# Substitutions in a nanobody modelled against an ArsR-type domain

The target is an HTH arsR-type domain-containing protein from unclassified Halobacteriales: MRTVEYAGDRYLLLKRSTDASLVRDPETGDTRHLPTEELSATGDPPLSVAAGRVPEPARRLVSAVDSPTALGLLVELDERGPLAVRTVLGDTELCESDLHGLVGDLRVAGLVAETDVAGERGYRLTDTGRVGLRTLTG

The starting binder is a 114-residue nanobody: QVQLVESGGGLVQVGGSLRLSCVVSGSISSDDSIGWYRQAPGKRREMVADILSSGIIYYAGSVKGRFTISRDNAKKTSYLQMNNVKPEDTGVYYCRLYSEGSYWGQGTQVTVSS

Here is the predicted structure of the unmutated complex.
Amino acid sequence: MRTVEYAGDRYLLLKRSTDASLVRDPETGDTRHLPTEELSATGDPPLSVAAGRVPEPARRLVSAVDSPTALGLLVELDERGPLAVRTVLGDTELCESDLHGLVGDLRVAGLVAETDVAGERGYRLTDTGRVGLRTLTG
Amino acid sequence: QVQLVESGGGLVQVGGSLRLSCVVSGSISSDDSIGWYRQAPGKRREMVADILSSGIIYYAGSVKGRFTISRDNAKKTSYLQMNNVKPEDTGVYYCRLYSEGSYWGQGTQVTVSS
């Protein structure tokens, strides 16, 4: 399986034929035949292109979440809205350093941001985080 | 204090249309997003449509192409236009504001009949 370009758009080459080749649109999953002579190879890794079937916020979320606890925090930030650090620590057995470590990758990925919660430091989901989580929970 | 009041629910025939409204009252701060959720009997509440703080709009796959969410900031109102409704669209529809907290309305019943 290779990545090809046709008319400025990327496709996954499924089957090369003399006149018309079968390709798949990575974002929709739809297949079509395109003129073989109008296809050009790209350097893009085909499995990375194939991952485009999954919306980008969800791709980012699954790459950044490494534990059920991290996923649970995202769920709570969606269900309950923004939460103060003190509230999260009081509702769980996490210490502050564990919470900062858990949140670090989520913040770098742009899924969680710091915010003010009633005058206290806290966390909220970003738009990307909310969309990513919804893609997974339906 | 923030309050959300939904209206416009009722009985609608399969294939018909209905427009829901959500009026937000009270003080709103920070970037906000406003959306619509629904809950059918015995099922979990699910997102239907959301206007994110950036202005980007998302729809659940089951309603995309049939429902349209909009907001009128001057009236502090969000609308959900429901077209070509199906029996599976039956449920209580809730407006939600995600801001410095998460705020919900009390819900409005939508019933799709054949």

The site centres on a target helix bearing Asp127, Arg130, Val131 and Arg134, with Leu77, Asp78, Gly81, Pro82, Arg124 and Leu125 nearby. The binder, numbered sequentially rather than by an antibody scheme, meets the helix mainly through CDR2 and the neighbouring patch through CDR3. Every structure and effect described here is computed, with no laboratory measurement. Each mutant is built on and compared with the baseline, the best design so far.

## Leu52Asn + Ser53Arg

The Leu52Asn + Ser53Arg mutant is predicted to be a worse binder than the baseline. In CDR2, Leu52 packs against target Asp127 and Ser53 hydrogen-bonds to it. Arginine could pair with that acid, but no reliable complex emerges, and the starting design is retained.

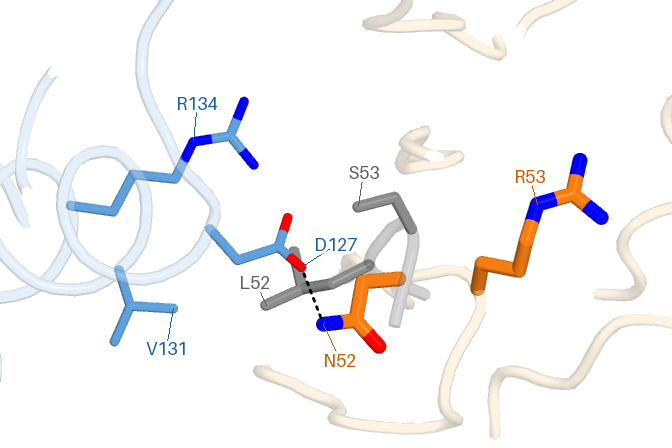
Leu52Asn + Ser53Arg beside target Asp127, Val131 and Arg134, with old side chains gray, new ones orange and target residues blue. Only one of the repeated predictions is pictured each time, with dashes for its possible hydrogen bonds; the description keeps to bonds found in a majority of the models.

## Leu52Val + Ser102Thr

Engineered into the baseline, Leu52Val + Ser102Thr is predicted to loosen binding greatly. Valine may be too short to cover target Asp127, while CDR3 Ser102 only grazes target residues 79 to 81. Without a dependable model, neither substitution can be singled out.

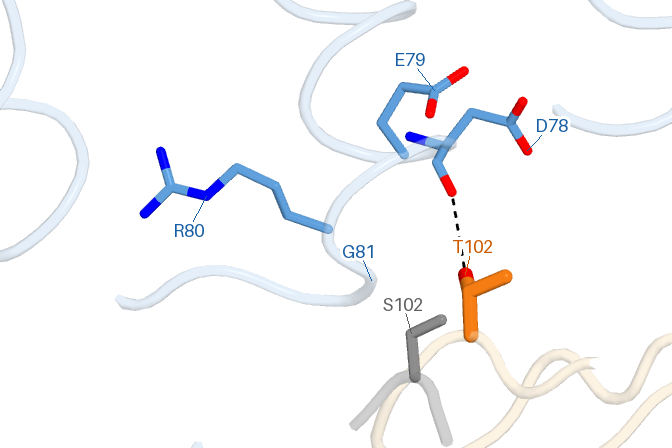
Ser102Thr near target Asp78, Glu79, Arg80 and Gly81.

## Tyr58Leu + Ser99Gly

For Tyr58Leu + Ser99Gly, predicted binding goes up. CDR2 Tyr58 packs on target Val131, whereas leucine reaches both Val131 and Arg134, plausibly suiting the arginine's aliphatic stem. CDR3 position 99 remains peripheral, and binder Tyr98 shifts its packing from target Arg124 to Leu125. Both substitutions enter the baseline.

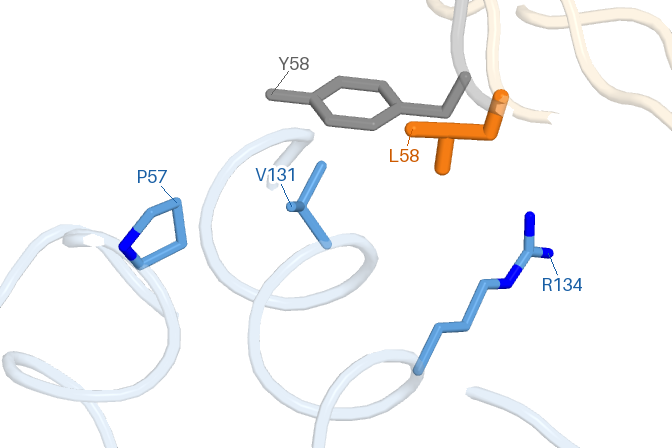
Tyr58Leu with target Pro57, Val131 and Arg134.

## Asp50Ser + Leu52Asn + Arg96Tyr

With Asp50Ser + Leu52Asn + Arg96Tyr in place, modelled binding is far weaker than the baseline's. The substitutions remove CDR2 Asp50's salt bridge to target Arg130, Leu52's packing, and the CDR3 arginine that hydrogen-bonds to the target Asp78 backbone. The complex cannot be placed reliably, so their separate costs are unknown.

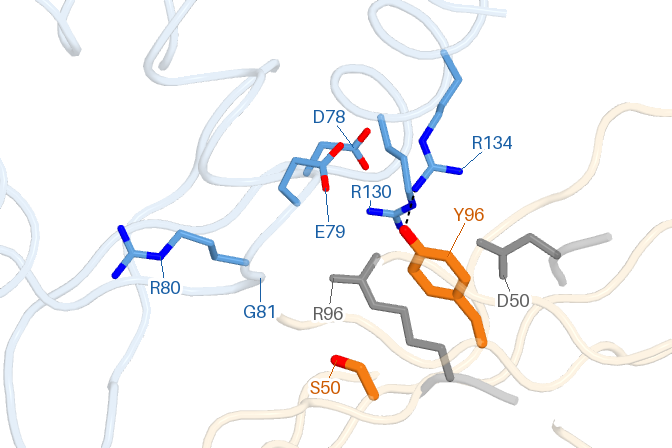
Arg96Tyr and Asp50Ser near target Asp78, Arg130 and Arg134.

## Leu52Tyr + Ser53Asn

The Leu52Tyr + Ser53Asn mutant is predicted to outperform the baseline. Tyr52 extends leucine's contact with target Asp127 across Arg130 and Val131, and binder Ile56 and Tyr98 gain packing on target Val131 and Leu77, respectively. Asn53 keeps only the backbone hydrogen bond to Asp127, and binder Ser54 loses its bonds there. Broader packing appears to outweigh these losses, and the pair is carried forward.

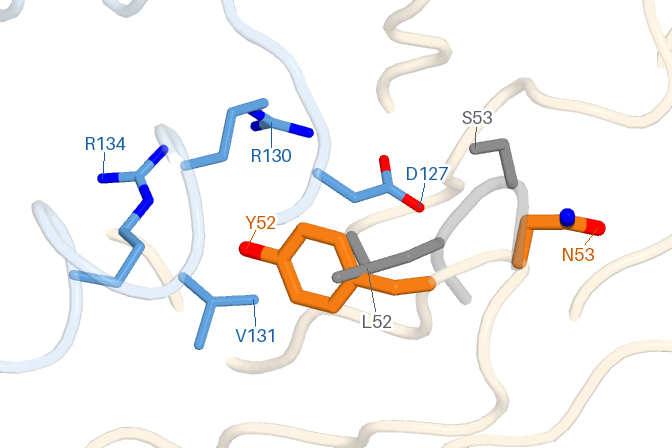
Leu52Tyr + Ser53Asn against target Asp127, Arg130, Val131 and Arg134.

## Asn53Arg + Gly99Asp

Introducing Asn53Arg + Gly99Asp is predicted to loosen binding sharply. Asn53's backbone bonds to target Asp127, while Gly99 only brushes target Pro82 and Arg124. No convincing complex forms. Arginine at 53 again accompanies a loss, though again with a second substitution.

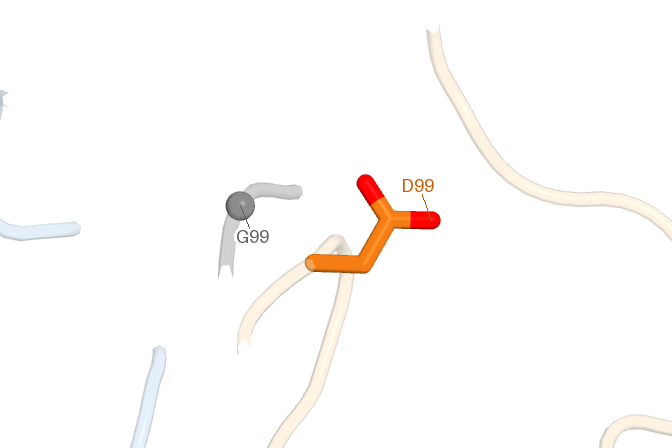
Gly99Asp, with no target residue close enough to be drawn.

## Asp32Asn + Asn53Ser

For Asp32Asn + Asn53Ser, predicted binding stays about level. CDR1 position 32 goes from no steady contact to grazing target Asp127, which Ser53 now bonds through its side chain. Binder Asp31 gains a salt bridge to target Arg124 but approaches the like-charged Asp127, and binder Arg96 loses its bridge to target Asp78. These shifts may cancel, and the baseline stands.

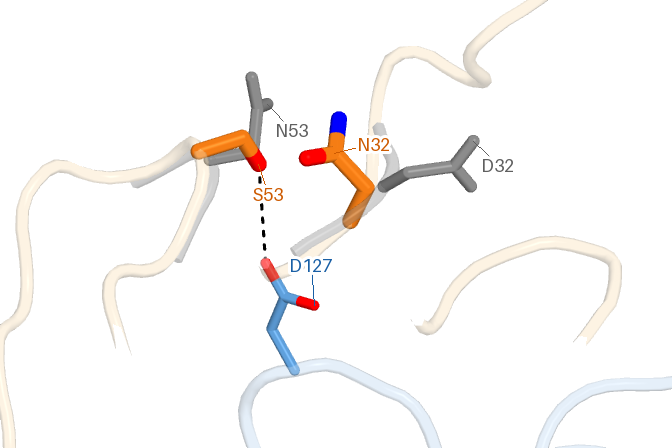
Asn53Ser and Asp32Asn near target Asp127.

## Arg96Tyr + Gly101Glu

With Arg96Tyr + Gly101Glu in place, the target is predicted to be engaged less well. Tyr96 relieves the charge conflict with target Arg130 and Arg134 but surrenders arginine's salt bridge and hydrogen bond to Asp78. CDR3 Glu101 reaches the target Ala118 backbone, where glycine only skimmed Pro82. Framework Tyr37 and Met47 lose contacts with target Arg130 and Arg134, respectively. The pair is not adopted.

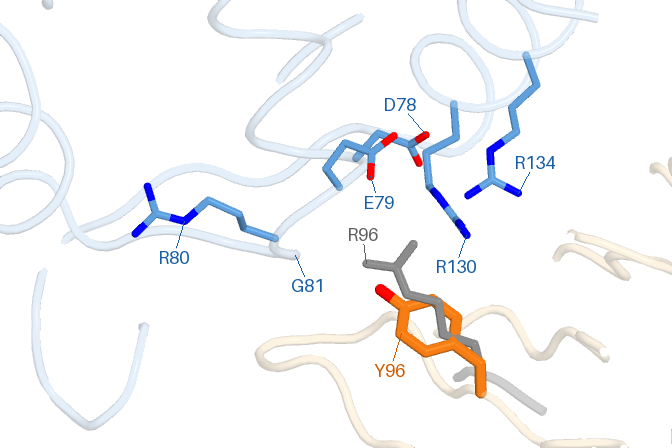
Arg96Tyr among target Asp78, Gly81, Arg130 and Arg134.

## Asp32Tyr + Asn53Ser + Leu58Ile

The Asp32Tyr + Asn53Ser + Leu58Ile mutant is predicted to bind about as well as the baseline, which is kept. Tyr32 finds no steady partner, Ser53 bonds to target Asp127, and Ile58 reproduces leucine's packing on target Val131 and Arg134. Either aliphatic isomer seems to fit, although binder Tyr37 loses its bond to target Arg130.

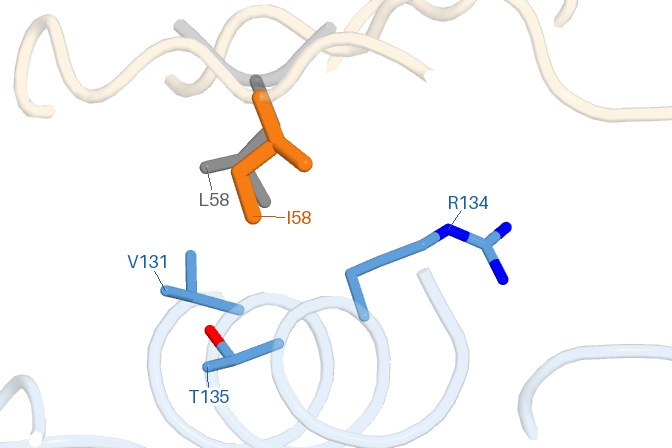
Leu58Ile beside target Val131, Arg134 and Thr135.

## Asp50Glu + Ser54Gly

Engineered into the baseline, Asp50Glu + Ser54Gly roughly preserves predicted binding. Asp50 now bridges to target Arg134, and the longer glutamate switches to Arg130, suggesting that either partner serves. Gly54 gives up a marginal contact with target Asp127, and binder Tyr52 and Ile56 lose some packing. Neither substitution is retained.

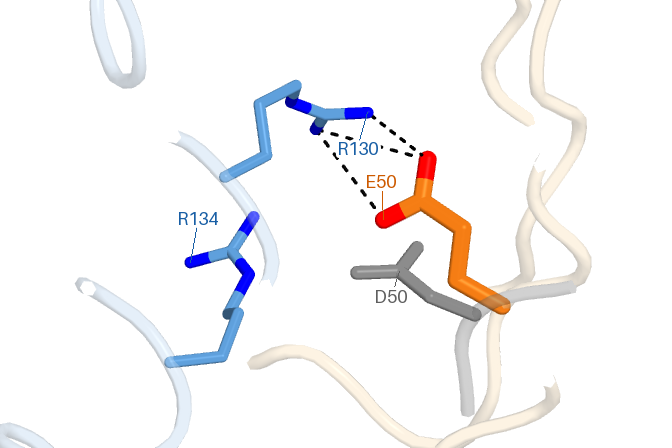
Asp50Glu with target Arg130 and Arg134.

## Leu58Asn + Tyr98Val

For Leu58Asn + Tyr98Val, predicted binding falls steeply, leaving no trustworthy complex. Tyr98 packs on target Leu77, Gly81, Pro82, Leu125 and Arg130 and hydrogen-bonds to the Leu77 and Leu125 backbones. Valine has neither its reach nor its hydroxyl, and polar Asn58 probably suits target Val131 poorly.

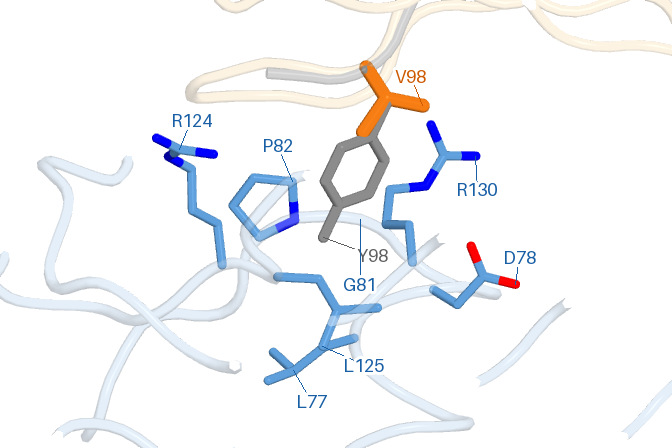
Tyr98Val laid onto the earlier design's pose, among target Leu77, Pro82, Leu125 and Arg130.

## Ser33Phe + Asn53Ala

With Ser33Phe + Asn53Ala in place, modelled binding is much weaker. CDR1 Phe33 replaces serine's hydrogen bond to target Arg130 with packing, and Ala53 loses the backbone bond to target Asp127. Binder Asp50 also loses its bridge to target Arg134, and Tyr98 trades Arg130 for Arg124. The bulky ring may disturb the arrangement around both helix arginines.

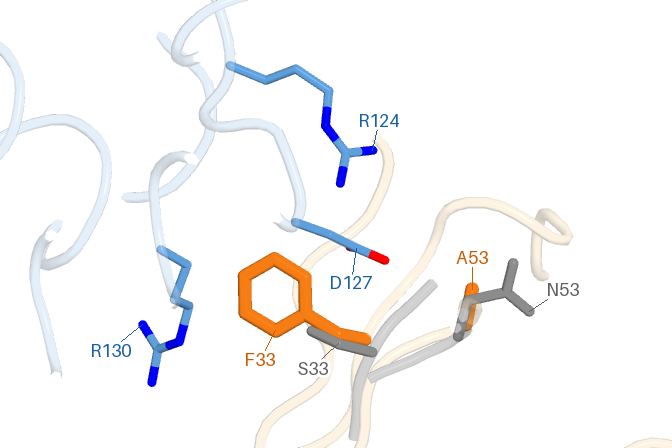
Ser33Phe + Asn53Ala near target Arg124, Asp127 and Arg130.

## Asp50Glu + Tyr98Trp + Ser102Tyr

The Asp50Glu + Tyr98Trp + Ser102Tyr mutant is predicted to be a far poorer binder, with no reliable placement. Since Glu50 was tolerated earlier, suspicion falls on CDR3. Tryptophan may not reproduce Tyr98's bonds to the target backbone, and Tyr102 adds bulk where serine skims target Gly81 and Pro82.

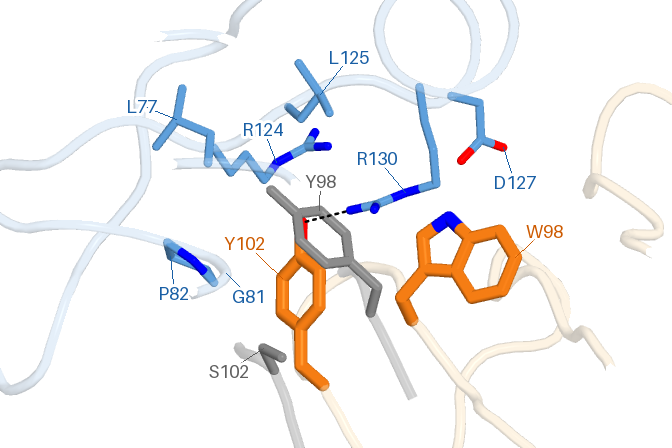
Tyr98Trp and Ser102Tyr near target Leu77, Gly81, Pro82 and Leu125.

## Asp32Tyr + Arg96Tyr + Gly101Glu

Introducing Asp32Tyr + Arg96Tyr + Gly101Glu is predicted to tighten binding, and all three enter the baseline. Tyr96 again sheds both the target Asp78 bonds and the charge conflict, with the same framework losses. Glu101 bonds to the target Ala118 backbone and now packs on Val117. Binder Asp31 bridges to target Arg124 despite nearing Asp127, and Ser54 regains a backbone bond to Asp127.

Only Asp32Tyr separates this mutant from Arg96Tyr + Gly101Glu, so it makes the difference in this background. Tyr32 has no steady target contact, which suggests an indirect effect, perhaps on the position of Asp31.

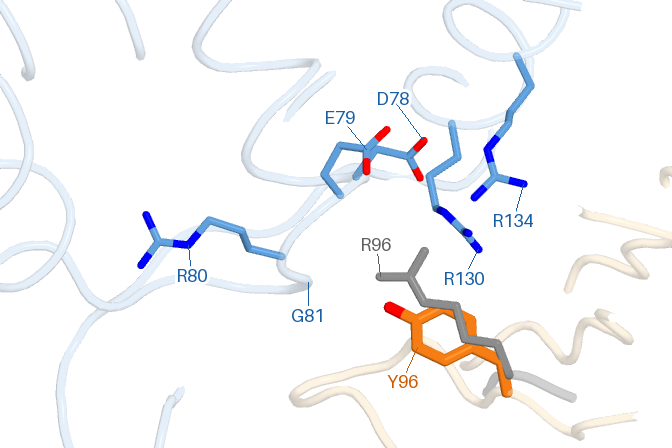
Arg96Tyr beside target Asp78, Gly81, Arg130 and Arg134.

## Tyr52Lys + Ser102Ile

For Tyr52Lys + Ser102Ile, predicted binding drops markedly, and no credible complex remains. Lysine removes the ring covering target Asp127, Arg130 and Val131 and brings positive charge near the arginine. Ile102 enlarges a residue that only grazes target residues 80 to 82, and may also contribute.

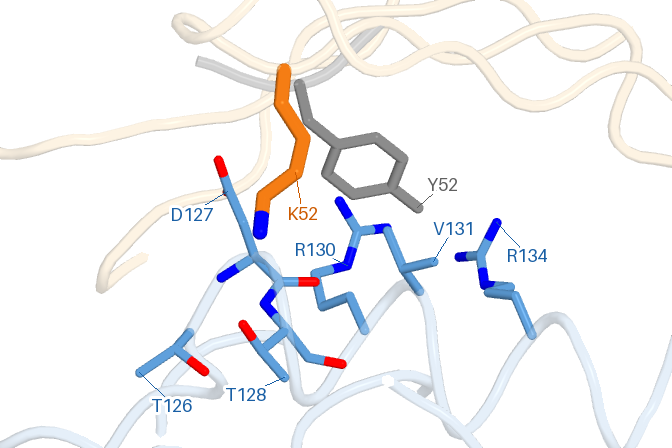
Tyr52Lys laid onto the earlier design's pose, near target Asp127, Arg130 and Val131.

## Asp31Asn + Leu58Phe + Tyr96Phe

With Asp31Asn + Leu58Phe + Tyr96Phe in place, the target is predicted to be engaged far less well. Asn31 cannot form the salt bridge to target Arg124, Phe58 puts a ring where leucine packs on target Arg134, and Phe96 removes a hydroxyl from a marginal contact. The complex is too uncertain to apportion the loss.

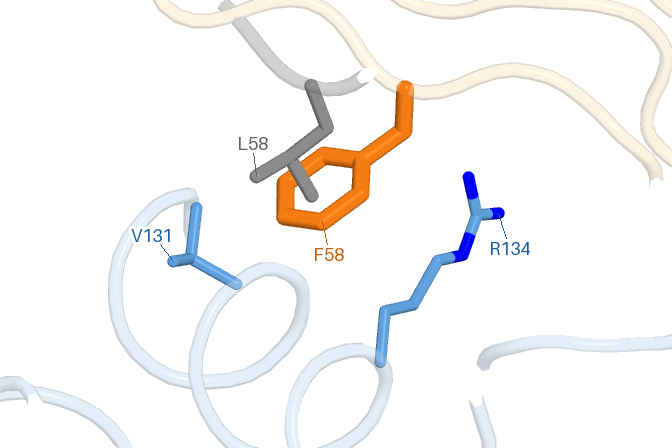
Leu58Phe beside target Val131 and Arg134.

## Tyr96Pro + Tyr98His

The Tyr96Pro + Tyr98His mutant is predicted to bind far more weakly, without a dependable structure. Tyr96 makes little contact, but proline could distort the base of CDR3. Histidine is probably too short to reach the target Leu77 and Leu125 backbones as Tyr98 does.

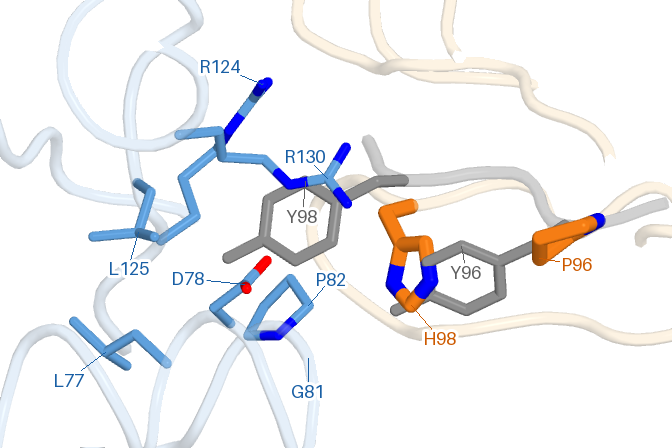
Tyr96Pro + Tyr98His laid onto the earlier design's pose, near target Leu77, Asp78, Leu125 and Arg130.

## Ser33Asp + Asn53Tyr

Engineered into the baseline, Ser33Asp + Asn53Tyr is predicted to loosen binding severely, and no reliable complex results. Asp33 could pair with target Arg130, serine's partner, but may be repelled by Asp127. Tyr53 may crowd the loop whose backbone bonds to that acid.

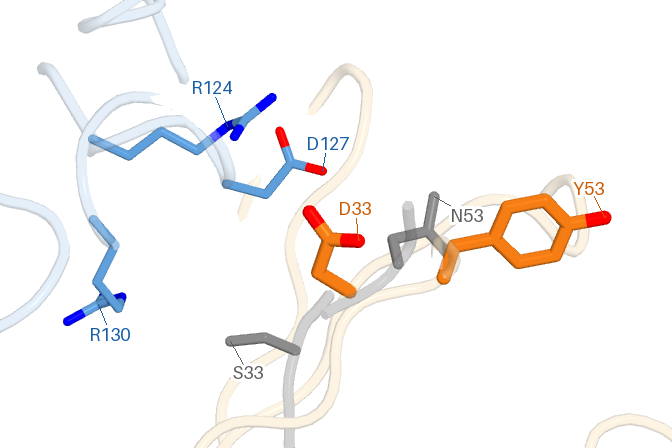
Ser33Asp + Asn53Tyr near target Arg124, Asp127 and Arg130.

## The resulting design

The best design carries Asp32Tyr + Leu52Tyr + Ser53Asn + Tyr58Leu + Arg96Tyr + Ser99Gly + Gly101Glu. It is predicted to bind far better than the starting nanobody, with moderate confidence in the modelled interface.

Its sequence is: QVQLVESGGGLVQVGGSLRLSCVVSGSISSDYSIGWYRQAPGKRREMVADIYNSGIILYAGSVKGRFTISRDNAKKTSYLQMNNVKPEDTGVYYCYLYGEESYWGQGTQVTVSS

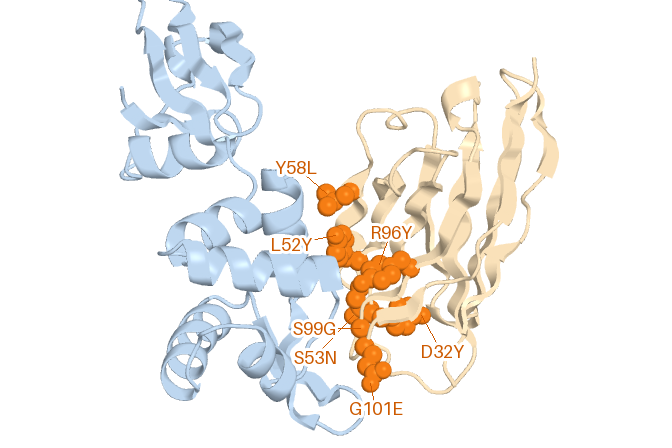
The final complex, with the target pale blue, the binder pale orange and side chains that differ from the start as orange spheres.

## What the target wants from a binder

The predictions favor two binder tyrosines: Tyr98, bonding to the target Leu77 and Leu125 backbones amid extensive packing, and Tyr52, lying across target Asp127, Arg130 and Val131. Around them, they favor leucine or isoleucine at binder position 58, an acid at 50 for the helix arginines, serine at 33 for target Arg130, and serine or asparagine at 53 for target Asp127. At the edge, binder Asp31 pairs with target Arg124, and Glu101 reaches target Val117 and Ala118. The Tyr96 and Glu101 pair is favored only together with Tyr32.

Because substitutions were always combined, the cautions are inferences. The predictions disfavor replacing Tyr98 or Ser33, enlarging Ser102, putting arginine or tyrosine at 53, and putting asparagine, valine or lysine at 52. On this charged surface, they favor well-fitted packing and a few well-placed acids over added positive charge in CDR2.